# An antibody Fv against a winged helix-turn-helix regulator

The target is a winged helix-turn-helix transcriptional regulator from Amycolatopsis, or possibly one domain of it. The site spans its first helix, the following loop, the end of a later helix and a stretch near the C-terminus.

Target sequence: MYRHLAARVESGELASNTPLPSERRLATDYGVSLGTARHAIRLLSYHGLVKTIRSKGTYVAERLSLRSEAKEVDHG

Starting Fv: VH: EVQLVESGGGLVQPGGSLRLSCAASGFTIDGYAMVWVRQAPGKGLEWVAFISYVLGFTYYADTMKGRFTISRDNSKNTLYLQMNSLRAEDTAVYYCTRNYGDEAILSVWGQGTLVTVSS VL: DIQMTQSPSSLSASVGDRVTITCSASSSVNNVYWYQQKPGKSPKPWIYRSSNLHSGVPSRFSGSGSGTDFTLTISSLQPEDFATYYCQHLKNLKWTFGQGTKVEIK

Computed backbone of the complex, before any changes:
Amino acid sequence: MYRHLAARVESGELASNTPLPSERRLATDYGVSLGTARHAIRLLSYHGLVKTIRSKGTYVAERLSLRSEAKEVDHG
Amino acid sequence: EVQLVESGGGLVQPGGSLRLSCAASGFTIDGYAMVWVRQAPGKGLEWVAFISYVLGFTYYADTMKGRFTISRDNSKNTLYLQMNSLRAEDTAVYYCTRNYGDEAILSVWGQGTLVTVSS
Amino acid sequence: DIQMTQSPSSLSASVGDRVTITCSASSSVNNVYWYQQKPGKSPKPWIYRSSNLHSGVPSRFSGSGSGTDFTLTISSLQPEDFATYYCQHLKNLKWTFGQGTKVEIK
């Protein structure tokens, strides 16, 4: 679960600044317990792949280096 | 300034092996997910492999059947594709690509390196 | 797995013509991505999330669609638009490309 979900974030399949699916939805989609889904989300947060916004939930984190890359692409 | 440059392509016999390199400049590859895509002459684009940046998880297209290995050397800022048990249908231009991580689009492409598998 | 089917495979059109390329997914998808590739060159990012132009793409290009059917449209074809266009989808870490549509200028 964690490996696959992390790669979906890193690939942009789950776009930055969008809400992560709920713990229950993720548990259902991956065929795992709710506790396993929570653990996977905690690992994503630990590695900076998701962020929790007060009163709103968990979102896919934005990458700082992408802003620098976008500048360089525009120059080209 | 952001560039990807592939190398290591060439002529190889069926059953042979080849290692492709992709040198990155203008960014560090340890912060980005990287992808290999290939294109057979006169044909369309086909995904080959993906490597994640956080823990280096790897994923492959089903058609590669464990013959190809994606890896990276962060100290050399270089991505690799090890290709084993090569077949004629592996003949293609191989592209190294990177996405922004915000979007599923492959935004930075190298120029490609040609691999020809022929008797 | 999702298959992406483009039509037509190729087309010829005159400068100034409106050109429409379609991309059909075998099942419903949230978004498609488009690339332009000129002969002898690597692909370029062109349209992201179905309808958003990538940086530097001329405004004569547009993208639309939802569900299984997506289009790329060129409102007034120019000589520099001669290229092959690919649609792509990413789901469950599988990048799937359409077969491509070659646009030729008469």
């Amino acid at each position: 679960m964690y490996r696959h979900l992390a790669a979906r974030v890193e690939s942009g399949e789950l776009a930055s600044n969008t809400p992560l699916p709920s713990e229950r939805r993720l548990a259902t989609d991956y065929g795992v317990s709710l506790g396993t889904a929570r653990h996977a989300i905690r690992l994503l947060s630990y590695h900076g792949l998701v962020k929790t916004i007060r009163s709103k939930g968990t979102y896919v984190a934005e990458r700082l280096s992408l802003r620098s890359e976008a500048k360089e692409v525009d120059h080209g | 300034e952001v560039q990807l440059v592939e190398s290591g392509g060439g002529l190889v016999q069926p059953g042979g092996s080849l290692r492709l390199s992709c040198a990155a400049s203008g960014f560090t590859i340890d912060g980005y997910a990287m992808v290999w895509v290939r294109q057979a002459p006169g044909k369309g684009l086909e995904w080959v492999a993906f490597i994640s940046y956080v823990l280096g998880f790897t994923y492959y297209a089903d058609t590669m059947k464990g013959r190809f290995t994606i890896s990276r050397d962060n100290s050399k800022n270089t991505l690799y594709l090890q290709m084993n048990s090569l077949r004629a249908e592996d003949t293609a231009v191989y592209y190294c690509t990177r996405n922004y991580g915000d979007e599923a689009i492959l935004s930075v492409w190298g120029q490609g390196t040609l691999v020809t598998v022929s008797s | 797995d999702i298959q992406m089917t483009q039509s037509p495979s190729s087309l010829s059109a005159s400068v100034g013509d409106r050109v429409t390329i379609t991309c059909s997914a075998s099942s419903s998808v949230n978004n498609v991505y488009w690339y332009q590739q000129k002969p002898g060159k690597s692909p370029k990012p062109w349209i992201y999330r179905s309808s958003n132009l990538h940086s530097g793409v001329p405004s004569r290009f547009s993208g639309s669609g939802s569900g299984t059917d997506f289009t790329l449209t060129i409102s007034s074809l120019q000589p520099e638009d001669f290229a092959t266009y690919y649609c792509q989808h990413l789901k469950n870490l599988k990048w799937t490309f359409g077969q491509g549509t070659k646009v030729e200028i008469k």

All structures and effects on binding here were computational predictions, not measurements. Numbering is sequential along each chain. Binder residues are labelled heavy or light, and unlabelled residues are the target's. Each trial was built on, and compared with, the best design so far, called the incumbent.

## The heavy loops around Glu10

Trial 1 changed heavy serine 52 to threonine, heavy glycine 101 to arginine and light leucine 93 to isoleucine. The two heavy residues had only grazed the target near Glu10, while the leucine packed on His4, Ala7 and Arg8. The mutations left the predicted hold tighter and were carried forward. In a shifted pose, heavy Thr52 packed on Ala7 and Glu10, heavy Arg101 hydrogen-bonded to the Val9 and Ala61 backbones, and light Ile93 kept the old contacts. Filling space around Glu10 probably helped.

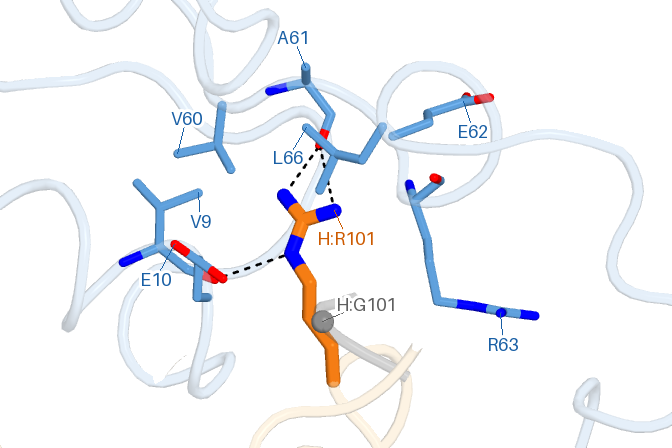
Heavy glycine 101 to arginine near Val9, Glu10 and Ala61, with the old side chain gray, the new orange and target residues blue. Throughout, dashed lines are the polar contacts of just the one model drawn; the discussion ignores those that don't recur across predictions.

Trial 2 changed heavy threonine 52, which lay against Ala7 and Glu10, to arginine, and heavy tyrosine 100, against Asp74, to lysine. In this variant, the predicted hold was far weaker. No reliable pose emerged, though arginine may have been too long to fit against the helix.

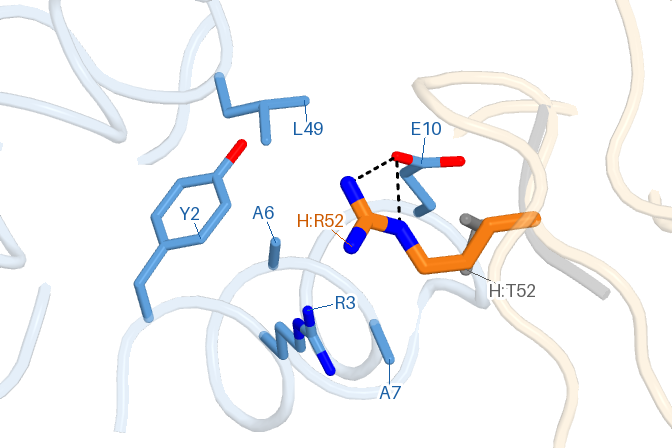
Heavy threonine 52 to arginine near Ala7 and Glu10.

Trial 3 changed heavy aspartate 102 to tyrosine, light lysine 91 to alanine and light isoleucine 93 to asparagine. The aspartate had skimmed Ser16 and Arg63, the lysine skimmed Glu13, and the isoleucine covered His4, Ala7 and Arg8. Applied to the incumbent, these disfavored predicted binding. Light Asn93 traded some packing for hydrogen bonds, heavy Tyr102 bonded to the Leu66 backbone, and heavy Arg101 lost its backbone partners. The new bonds apparently did not repay the losses.

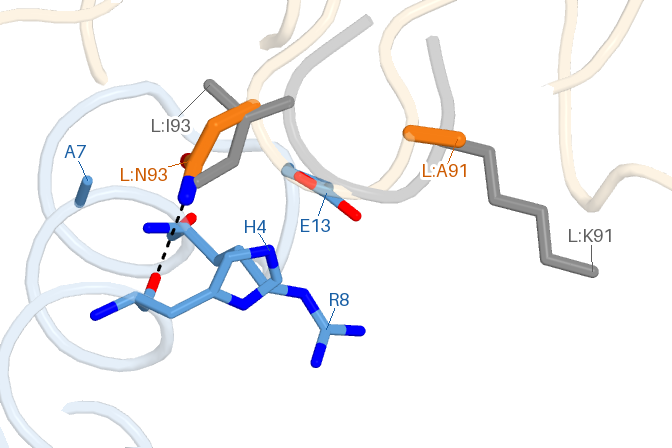
Light isoleucine 93 to asparagine and light lysine 91 to alanine near His4, Arg8 and Glu13.

Trial 4 changed heavy glycine 26 to phenylalanine, heavy arginine 101 to glutamine and heavy glutamate 103 to arginine. Only the original arginine had steady contacts, with Val9, Glu10, Ala61 and Arg63. Under these mutations, predicted binding was essentially unaffected. Heavy Gln101 kept all but Ala61, suggesting that positive charge was dispensable there.

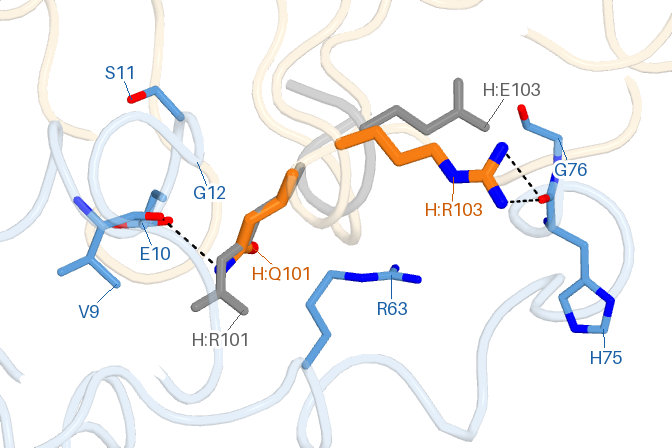
Heavy arginine 101 to glutamine and heavy glutamate 103 to arginine, with Val9, Glu10 and Arg63.

Trial 5 changed heavy threonine 52 to tyrosine, heavy leucine 55 to glutamine and heavy aspartate 102 to tyrosine. These had respectively packed on Ala7 and Glu10, packed on Tyr2 and His47, and brushed Ser16 and Arg63. The set left the modelled hold far looser. Both tyrosines found packing, but the pose shifted, heavy Gln55 lost steady contact, and heavy Tyr53 and Val54 lost their backbone bonds to Glu10. The added bulk may have displaced their loop.

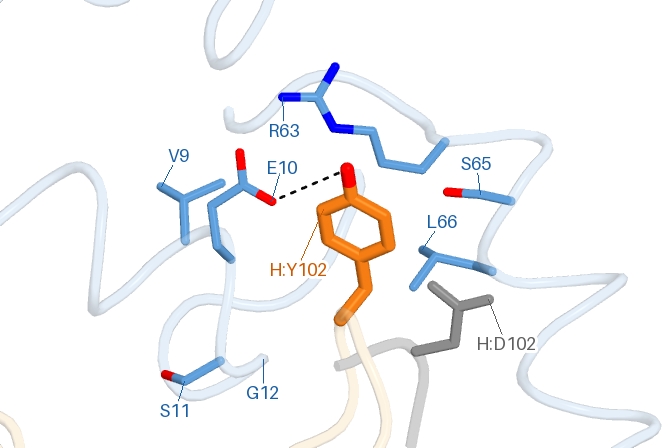
Heavy aspartate 102 to tyrosine near Glu10 and Arg63, with the old binder laid onto the new pose.

Trial 6 changed heavy tyrosine 59 to isoleucine, heavy arginine 101 to threonine and heavy aspartate 102 to leucine. The tyrosine had touched Ala7 and the Arg3 and His4 backbones, while the other two lay near Arg63. The variant's predicted hold was about the same. Heavy Ile59 stayed on Ala7, and in a shifted pose heavy Thr101 and Leu102 reached Glu69, perhaps offsetting the lost bonds.

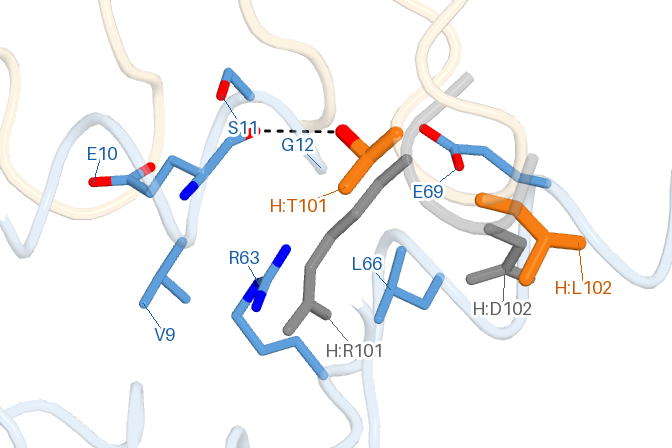
Heavy arginine 101 to threonine and heavy aspartate 102 to leucine near Glu10, Leu66 and Glu69.

## Tyr2, His47 and the face of the first helix

Trial 7 changed heavy valine 54, packed on Glu10 and Leu49, to isoleucine, and heavy leucine 55, packed on Tyr2 and His47, to glutamate. The pair favored predicted binding and joined the incumbent. The pose shifted, heavy Ile54 packed on His47 and Leu49, and heavy Glu55 hydrogen-bonded to Tyr2 and His47. A carboxylate likely suited those two rings, since both can donate hydrogen bonds.

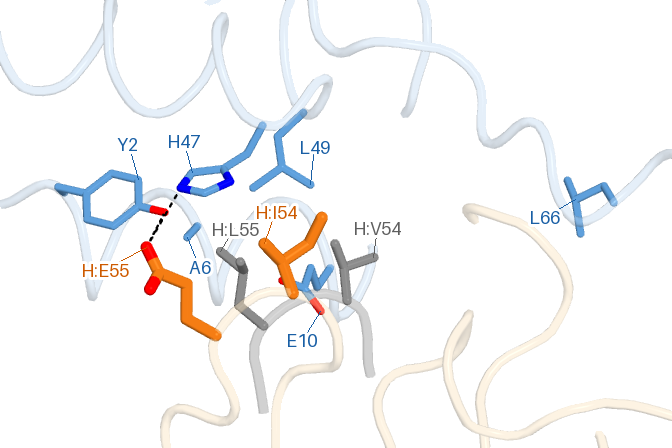
Heavy valine 54 to isoleucine and heavy leucine 55 to glutamate near Tyr2, His47 and Leu49.

Trial 8 changed heavy tyrosine 53 to phenylalanine, heavy phenylalanine 57 to leucine and heavy arginine 101 to glycine. The tyrosine had rested on Glu10, the phenylalanine on Tyr2 and Arg3, and the arginine's backbone had bonded to Arg63. Under these mutations, modelled binding was worse. Heavy Phe53 and Gly101 preserved those contacts, but heavy Leu57 missed Tyr2, a plausible cost.

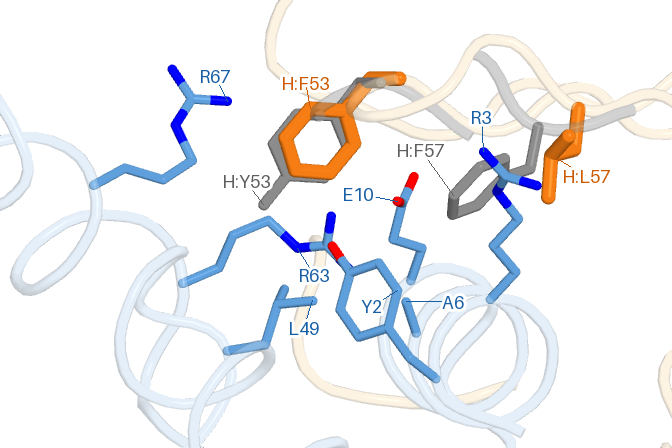
Heavy tyrosine 53 to phenylalanine and heavy phenylalanine 57 to leucine near Tyr2, Arg3 and Glu10.

Trial 9 changed heavy isoleucine 54, against His47 and Leu49, to histidine, and heavy tyrosine 59, against Ala7 and the Arg3 backbone, to tryptophan. This left the predicted hold roughly as it was. Heavy His54 exchanged Leu49 packing for bonds to Tyr2 and His47, and heavy Trp59 covered Arg3, His4 and Ala7. Gains and losses seemed to balance.

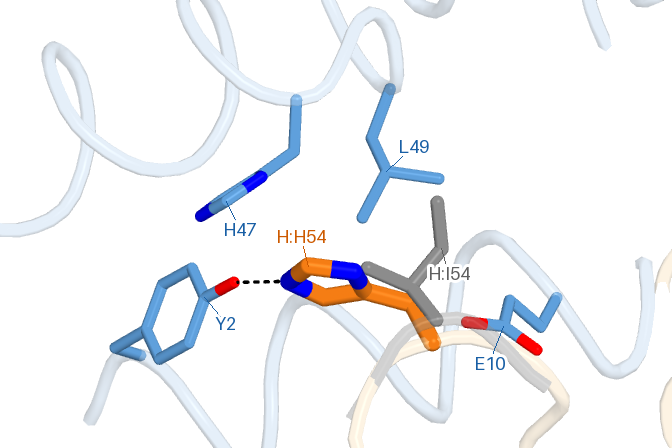
Heavy isoleucine 54 to histidine near Tyr2, His47 and Leu49.

Trial 10 changed heavy phenylalanine 50 to isoleucine and light isoleucine 93 to aspartate. Both had packed on the first helix, sharing Ala7. The variant's predicted hold was far weaker. The binder took a different pose, with light Asp93 at Ser16 and heavy Ile50 grazing Ala15. Losing nonpolar cover probably unseated it from the helix.

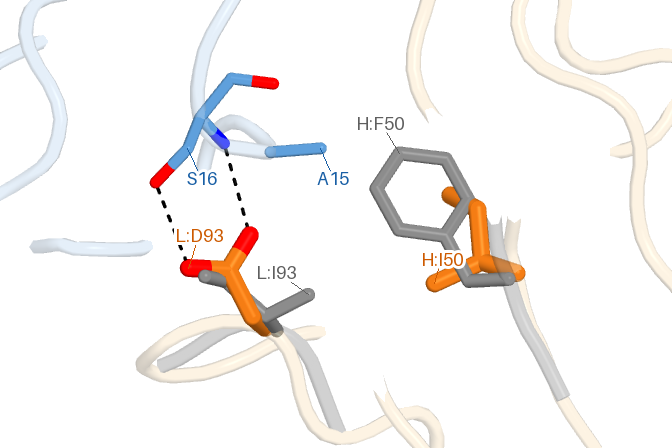
Light isoleucine 93 to aspartate and heavy phenylalanine 50 to isoleucine near Ala15 and Ser16, with the old binder laid onto the new pose.

Trial 11 changed heavy glutamate 55, bonded to Tyr2 and His47, to tryptophan, and light histidine 54, which had no steady contact, to lysine. These disfavored computed binding. Heavy Trp55 packed on both rings without bonding to them, so bulk seemed a poor substitute for the carboxylate.

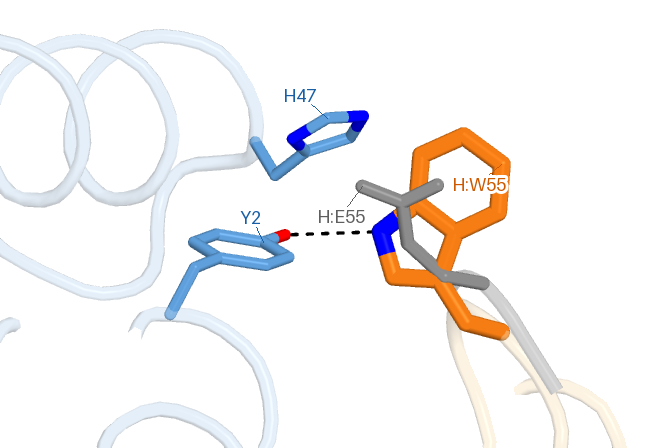
Heavy glutamate 55 to tryptophan near Tyr2 and His47.

Trial 12 changed heavy phenylalanine 57, on Tyr2 and Arg3, to leucine, and heavy tyrosine 59, on Arg3 and Ala7, to threonine. Predicted binding was worse. In a shifted pose, heavy Leu57 again missed Tyr2 and heavy Thr59 made no steady contact. Both were probably too short.

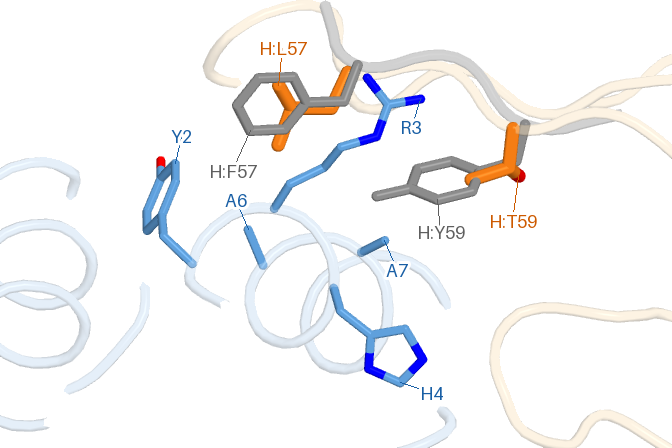
Heavy phenylalanine 57 to leucine and heavy tyrosine 59 to threonine near Tyr2, Arg3 and Ala7.

Trial 13 changed heavy tyrosine 32, packed on Arg63, to glutamine, and heavy glutamate 55, the partner of Tyr2 and His47, to methionine. This left the modelled hold looser. The pose shifted, heavy Gln32 lost contact, and heavy Met55 only skimmed the two rings. Either loss could have been responsible.

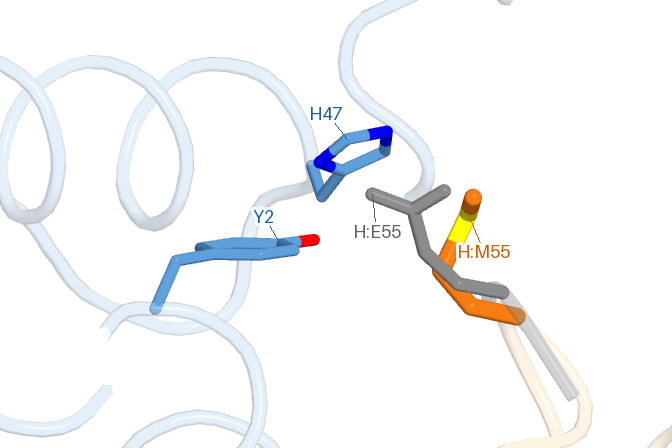
Heavy glutamate 55 to methionine near Tyr2 and His47.

## Ser11, Glu13 and the Arg63 flank

Trial 14 changed heavy asparagine 99, bonded to the Glu10 and Ser11 backbones, to valine, and light lysine 91, grazing Glu13, to isoleucine. The variant's predicted hold was stronger, and it became the incumbent. Heavy Val99 packed on Ser11, while light Ile91 stayed peripheral. Heavy Arg101 settled onto Val9 and Glu10 and regained its Ala61 bond, so better packing may have outweighed the asparagine's bonds.

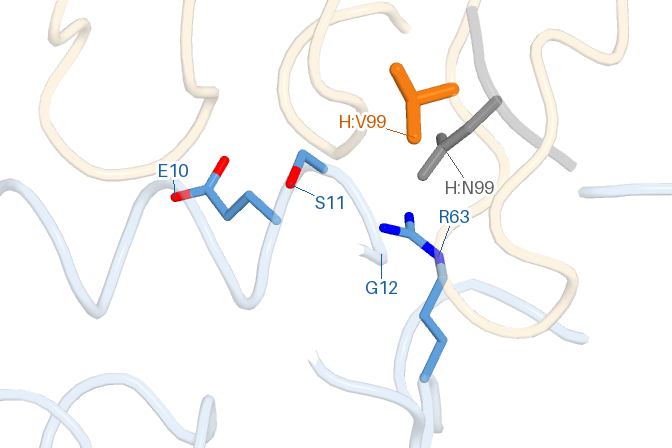
Heavy asparagine 99 to valine near Glu10 and Ser11.

Trial 15 changed heavy glycine 26 to alanine and light isoleucine 91 to valine, residues that had merely brushed Glu69 and Glu13 respectively. The pair was predicted to be about neutral for binding. Neither replacement made a firm contact, as expected at the rim.

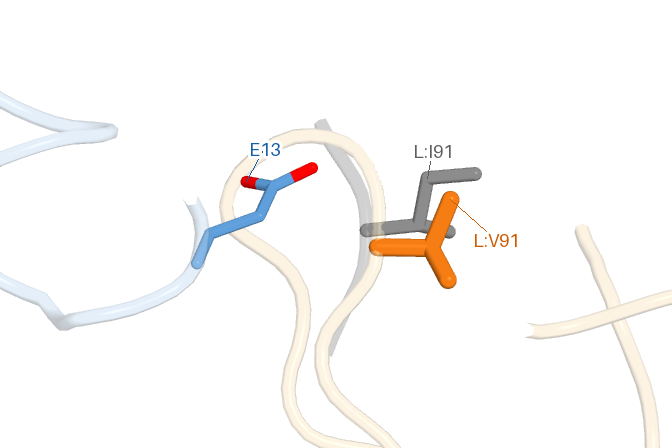
Light isoleucine 91 to valine near Glu13.

Trial 16 changed heavy tyrosine 53, on Glu10, to histidine, and heavy tyrosine 59, on Arg3 and Ala7, to aspartate. Under these mutations, predicted binding was far worse. The pose shifted, heavy His53 kept only its backbone bond, and heavy Asp59 lost contact. Removing packing at both ends of the helix was the likely cause.

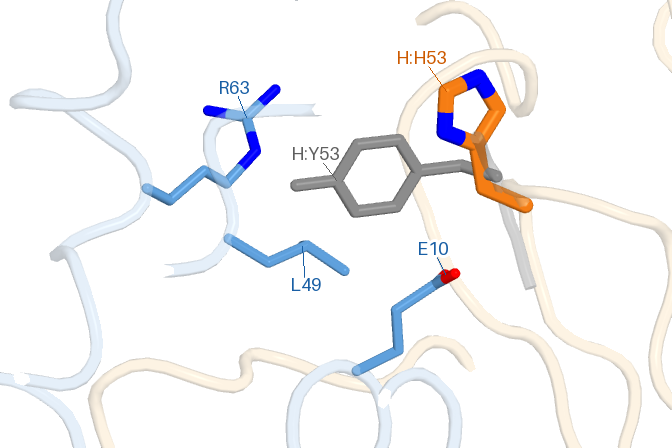
Heavy tyrosine 53 to histidine near Glu10 and Arg63.

Trial 17 changed heavy tyrosine 32 to histidine, heavy phenylalanine 57 to proline and light isoleucine 91 to arginine. The tyrosine had packed on Arg63, the phenylalanine on Tyr2 and Arg3, and the isoleucine had grazed Glu13. The set left the computed hold looser. Heavy His32 gained a bond to Arg63, but heavy Pro57 lost Tyr2 and neighboring hydrogen bonds broke, perhaps because proline distorted the loop.

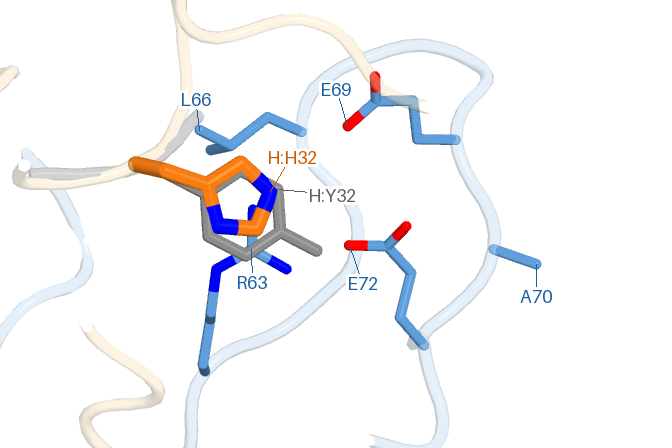
Heavy tyrosine 32 to histidine near Arg63.

Trial 18 changed heavy arginine 101, which touched Val9, Glu10, Ala61 and Arg63, to aspartate, and heavy aspartate 102, bonded to Ser16 and the Arg63 backbone, to tryptophan. The variant's predicted hold was far weaker. No dependable pose was found, leaving repulsion from Glu10 and crowding by tryptophan as conjectures.

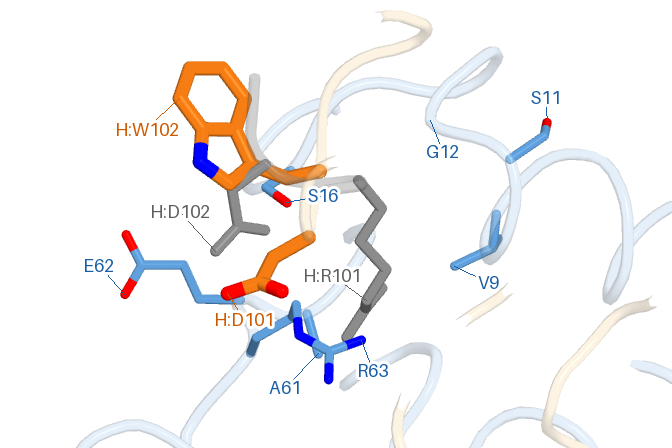
Heavy arginine 101 to aspartate and heavy aspartate 102 to tryptophan near Ser16 and Arg63, with the variant laid onto the earlier pose.

## The whole interface

The best design came from trial 14. It carried heavy Thr52, Ile54, Glu55, Val99 and Arg101 with light Ile91 and Ile93. It was predicted to bind far better than the start, with a confidently modelled interface.

Final Fv: VH: EVQLVESGGGLVQPGGSLRLSCAASGFTIDGYAMVWVRQAPGKGLEWVAFITYIEGFTYYADTMKGRFTISRDNSKNTLYLQMNSLRAEDTAVYYCTRVYRDEAILSVWGQGTLVTVSS VL: DIQMTQSPSSLSASVGDRVTITCSASSSVNNVYWYQQKPGKSPKPWIYRSSNLHSGVPSRFSGSGSGTDFTLTISSLQPEDFATYYCQHLINIKWTFGQGTKVEIK

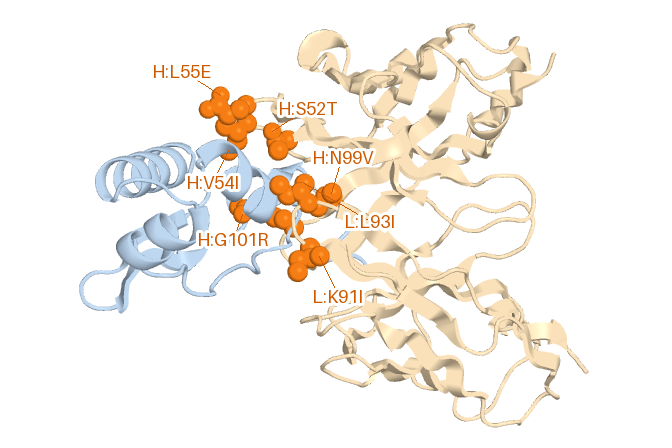
The final complex, with the target pale blue, the binder pale orange and side chains that differ from the start as orange spheres.

Because mutations came in groups, preferences at single positions remained inferences. The predictions favored covering the first helix with an aromatic ring at heavy 50, a compact threonine at heavy 52, valine at heavy 99 and an aliphatic side chain at light 93. They also favored tyrosine at heavy 53 on Glu10, and a side chain at heavy 59 large enough to pack on Ala7. Around Tyr2, His47 and Leu49, they favored isoleucine or histidine at heavy 54, glutamate at heavy 55 and phenylalanine at heavy 57. Arginine suited heavy 101, though glutamine and threonine appeared tolerable, and heavy 26 and light 91 made little contact.

The predictions argued against bulk at heavy 52, aromatics at heavy 102, aspartate at heavy 101, short polar residues at heavy 59 or light 93, and replacements at heavy 55 or 57 that gave up the bonds or packing with Tyr2.